Refining a minibinder against a Nudix hydrolase domain-containing protein

The starting design was a helical minibinder of 65 residues, modelled against a Nudix hydrolase domain-containing protein with its first two helices lying across a helix and nearby loops at the target's C-terminal end. All structures and outcomes described here were computed, and none was measured in an experiment.

Target sequence: MKIRRGEKCQTCGNRFLRNIAVDAVGVRDGKVLLIKRGNEPDKGKWALPGGLLDWDESASTAVLRELAEETGLTGKLGMFVGVYSDPKRDSFQRVTIVYEVLISDGRPKASDDATDARWYSSDGLPTLAADHSKILADYLFMKGLQQ

Starting binder sequence: MFYFLYDILNDPDMESGILIYAGKVALEAKDQKSEKFKKYVRKLKELLKKNGRDEKAKALDKYLN

Below, residues numbered above 120 belong to the target and the rest to the binder. F2, L5, Y6 and L9 of the binder's first helix gathered around target F141, joined by A26 of the second helix. Along that second helix, L19 met K134, I20 met L125 and S133, K24 met S122 and D123, and L27 met K143. K30, in the following loop, reached Q147. Each step altered the running best, which was replaced only when a variant outperformed it.

The first step, L27E, replaced the second-helix leucine resting against target K143. Predicted binding was sharply reduced, and the variant could not be placed reliably on the target. Glutamate might have paired with lysine's charged tip, but the leucine probably used the hydrocarbon part of that side chain, a poor partner for a carboxylate.

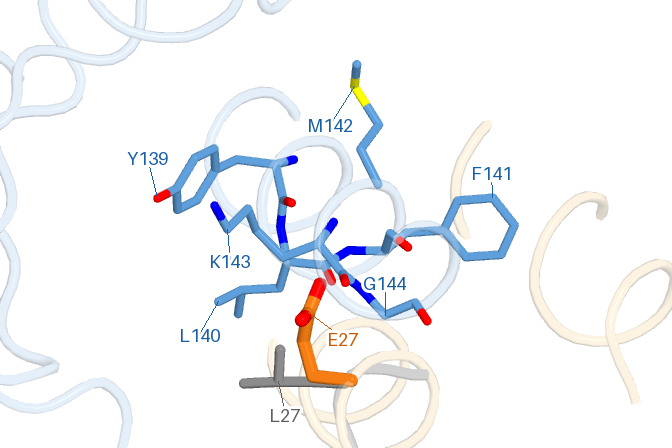
L27E overlaid on the earlier design's pose near L140, F141 and K143, with the old side chain gray, the new one orange and target residues blue. Here and below, any dashes link polar atoms that lie close in one sampled model; the text counts only contacts that most of the models share.

L9V shortened a first-helix residue that touched A137 and F141 and made a backbone hydrogen bond with K134. The variant was predicted to bind more weakly. Valine kept the hydrogen bond and F141 but met D138 instead of A137, suggesting that leucine's extra reach secured the better nonpolar contact.

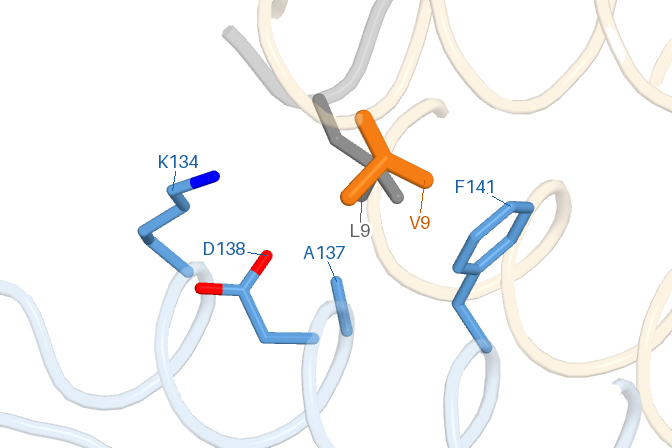
L9V beside target K134, A137, D138 and F141.

M1L changed the binder's first residue, which had no lasting contact with the target. Predicted binding improved, and this variant became the running best. The leucine made no lasting contact either. A backbone hydrogen bond appeared between L27 and target Q147, but the contacts did not reveal how the change helped.

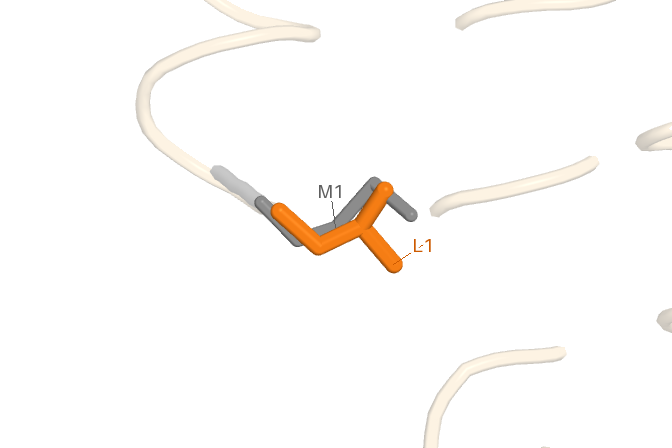
M1L, with no target residue near enough to be drawn.

K24L removed a second-helix lysine that lay against S122 and D123, hydrogen-bonding to the backbone of the former and forming a salt bridge with the latter. The variant outperformed the running best in silico and was carried forward with M1L. Leucine still touched both residues and also reached L140, while binder Y21 gained a hydrogen bond to the D123 backbone. Exposed salt bridges compete with water and often contribute little, so covering the nonpolar L140 may have been worth more.

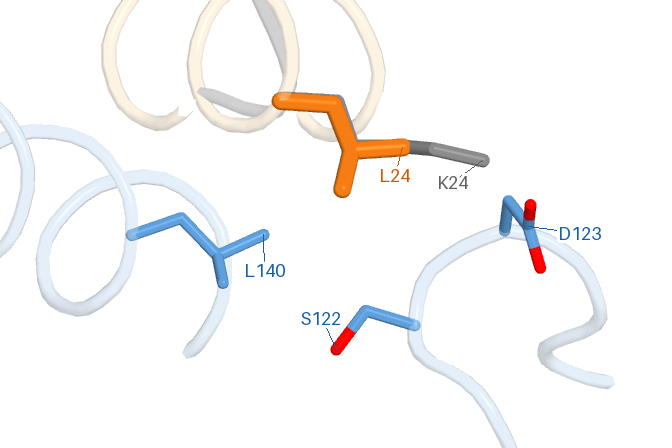
K24L beside target S122, D123 and L140.

L9N/L24M/K30L altered the leucine against A137 and F141, the new leucine against L140, and the loop lysine against Q147. The variant underperformed badly in silico, with no dependable binding mode. A polar asparagine beside F141 was a plausible cause, though the three effects could not be separated.

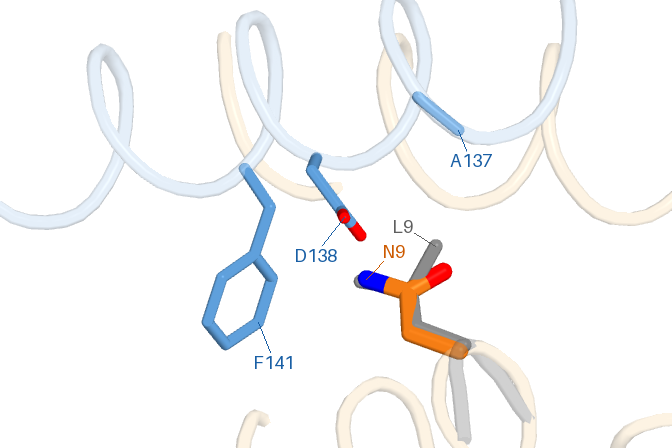
L9N overlaid on the earlier design's pose near target A137, D138 and F141.

I20N replaced a second-helix isoleucine that in the running best touched L125, S133, L136 and A137. Predicted binding was reduced. Asparagine gave up those contacts for a hydrogen bond to the S122 backbone, apparently poor compensation for vacating a largely hydrophobic patch.

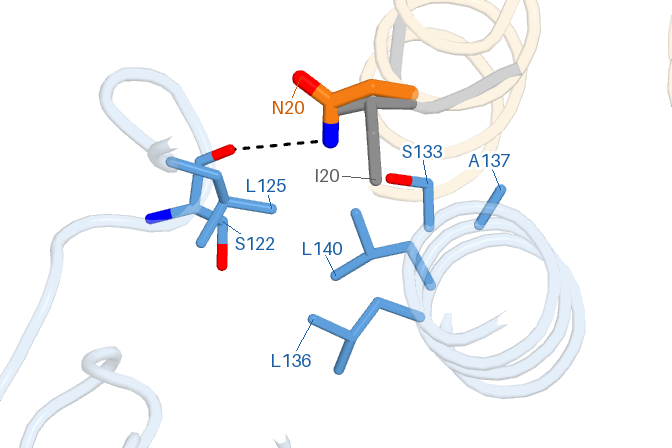
I20N among target S122, L125, S133, L136 and A137.

L27F enlarged the residue that rested on K143 and bonded through its backbone to Q147. Predicted binding was essentially unchanged, so leucine stayed. Phenylalanine kept both interactions and added L140. Together with L27E, this suggested that the site favored nonpolar character and tolerated extra bulk without rewarding it.

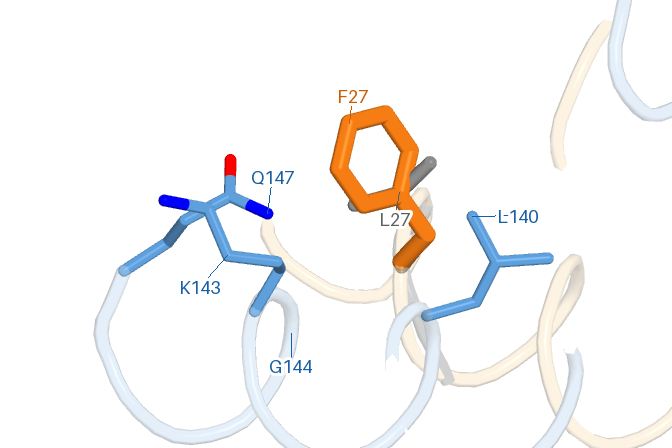
L27F beside target L140, K143, G144 and Q147.

Y21K replaced the second-helix tyrosine hydrogen-bonded to the D123 backbone. The variant was predicted to bind far more weakly, and its position on the target became uncertain. Although lysine can also donate hydrogen bonds, a flexible, charged chain probably could not reproduce the placement or packing of the rigid ring.

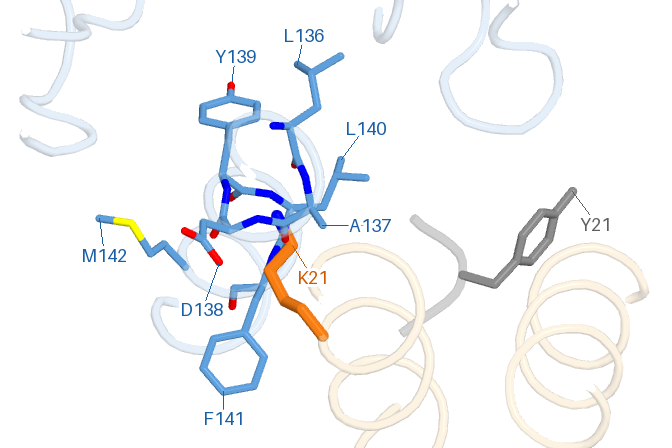
Y21K overlaid on the earlier design's pose near target L136, A137, L140 and F141.

G23I added a branched side chain where the second helix passed close to A137, L140 and F141, only grazing them. Predicted binding fell steeply, and no trustworthy arrangement of the complex emerged. Glycine's lack of a side chain likely allowed this close approach, leaving no room for isoleucine.

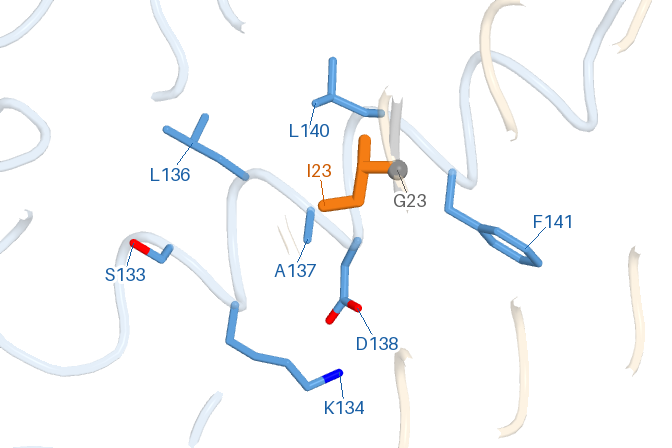
G23I overlaid on the earlier design's pose near target A137, L140 and F141.

Y6V/L9N/A26F changed three residues around F141, of which L9 also contacted A137 and K134. This combination underperformed by a wide margin in silico. All three still touched F141. N9 kept the K134 backbone bond and gained a hydrogen bond to D138 but lost A137, while F26 reached G144 and L145 and binder F2 lost G144. The larger ring may have crowded F2, but no single change could be blamed.

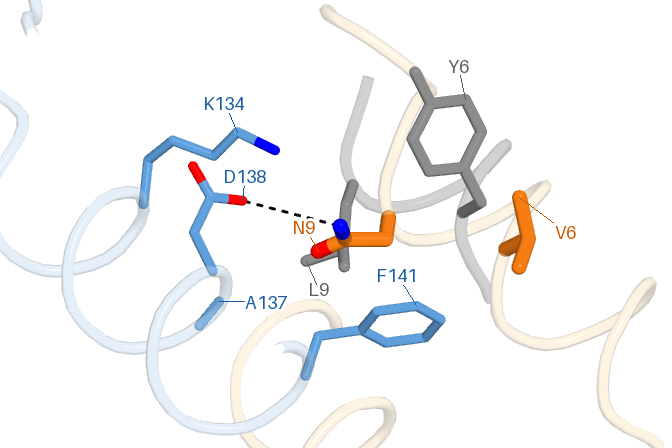
L9N and Y6V beside target K134, A137, D138 and F141.

F2L/L27A/K30E altered the phenylalanine spanning F141, G144 and L145, along with the residues contacting K143 and Q147. Predicted binding was greatly reduced. L2 lost G144, A27 merely brushed L140 and G144, and E30 scarcely reached Q147. Binder I20 also lost L136 and A137, suggesting that the smaller side chains had together loosened the wider interface.

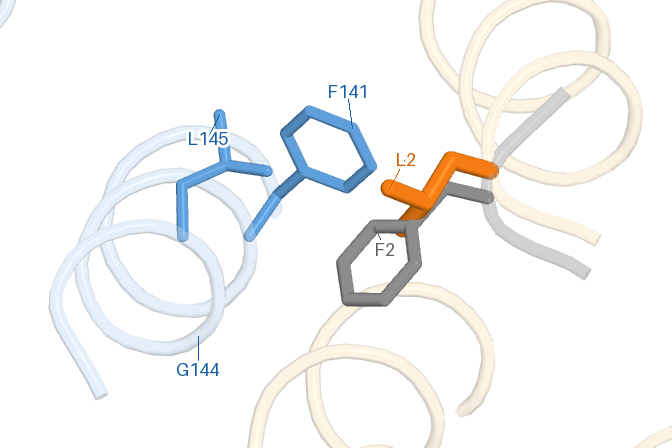
F2L beside target F141, G144 and L145.

K30T changed only the loop lysine lying against Q147. The variant was predicted to bind much more weakly and lacked a well-defined placement. Short, branched threonine may have failed to reach Q147 or disturbed the loop, although one peripheral contact hardly explained so large an effect.

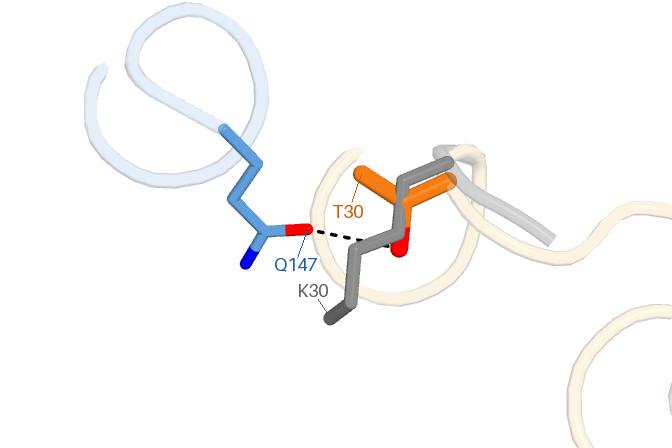
K30T beside target Q147.

L5A trimmed a first-helix leucine whose only target partner was F141. Predicted binding dropped severely, leaving the docking uncertain. Alanine probably opened a gap in the hydrophobic cluster around that ring, and may also have weakened the binder's own packing.

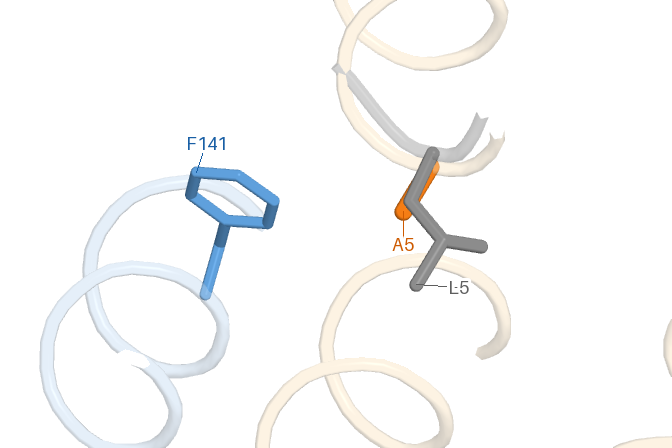
L5A overlaid on the earlier design's pose near target F141.

S16L/L27M/K39R changed a second-helix serine that skimmed S133, the leucine at K143 and Q147, and a third-helix lysine that formed a salt bridge with D123. The variant fell far behind in silico, without a credible bound position. Since the other two changes were conservative, crowding by the larger L16 was a reasonable suspicion, but it was never tested alone.

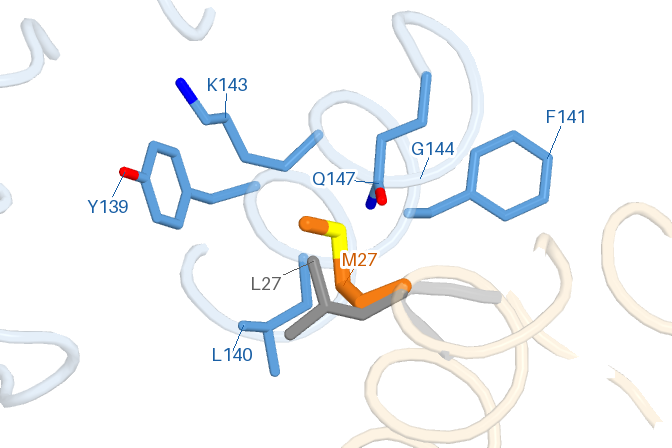
L27M overlaid on the earlier design's pose near target L140, K143, G144 and Q147.

I20V removed one carbon from the isoleucine touching L125, S133, L136 and A137. The variant was predicted to bind more weakly. Valine retained only L125. Read alongside I20N, this implied that the patch needed a side chain both nonpolar and long enough to fill it.

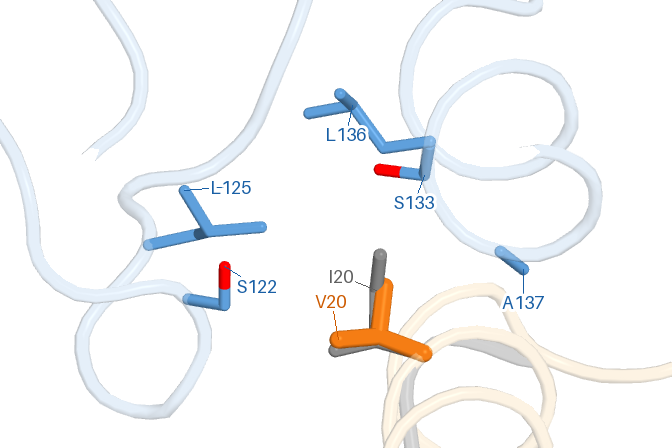
I20V among target S122, L125, S133, L136 and A137.

D7N/D13K/E15G replaced three acidic residues, one in the first helix and two in the following loop, none in sustained contact with the target. Predicted binding improved, and all three changes were kept. The new residues made no sustained contacts either. Less negative charge might have eased repulsion from target D123 and D138, or the loop might have settled differently, but the contacts offered no explanation and no change was isolated.

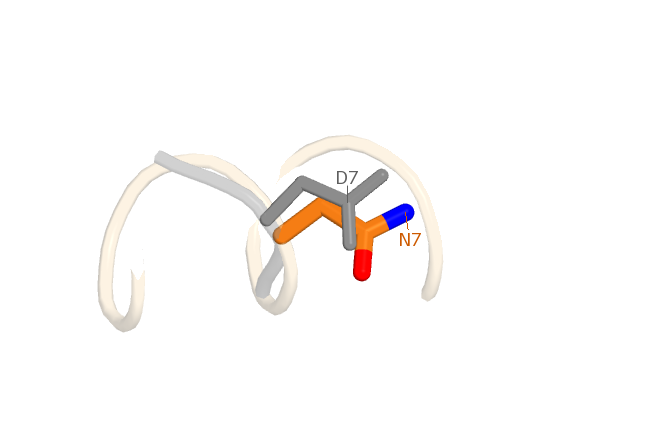
D7N, with no target residue near enough to be drawn.

The best design overall carried M1L/D7N/D13K/E15G/K24L and was predicted to bind far more tightly than the start, with a confidently modelled interface. In it, K30 hydrogen-bonded to target Q147, and both K39 and Y40 of the third helix engaged D123.

Final binder sequence: LFYFLYNILNDPKMGSGILIYAGLVALEAKDQKSEKFKKYVRKLKELLKKNGRDEKAKALDKYLN

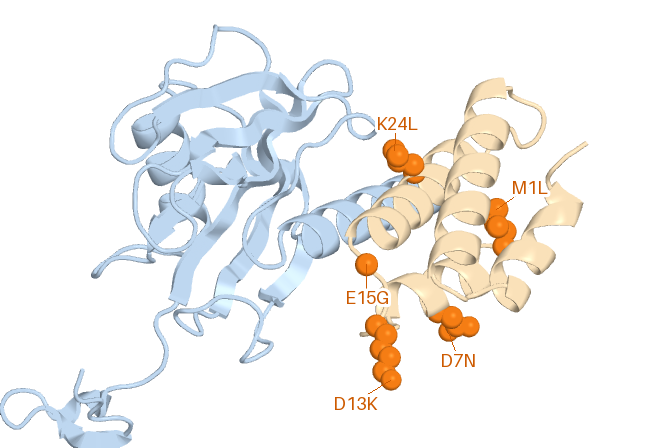
The final complex, with the target pale blue, the binder pale orange and side chains that differ from the start shown as orange spheres.

For this target, the predictions favored a close hydrophobic fit around F141, supplied by binder F2, L5, Y6, L9 and A26, with direct evidence for leucine over smaller residues at positions 5 and 9. They favored isoleucine at 20 to fill the patch by L125, L136 and A137, leucine at 24 to reach L140, and leucine or phenylalanine at 27 against K143. Glycine was preferred at 23, where the helices came close, as were tyrosine at 21 for the D123 backbone and lysine at 30 for Q147. Fewer acidic residues away from the interface also appeared helpful, for uncertain reasons. The changes to avoid, by these predictions, were shortening the hydrophobic anchors, trading them for polar or charged groups, and adding bulk at position 23.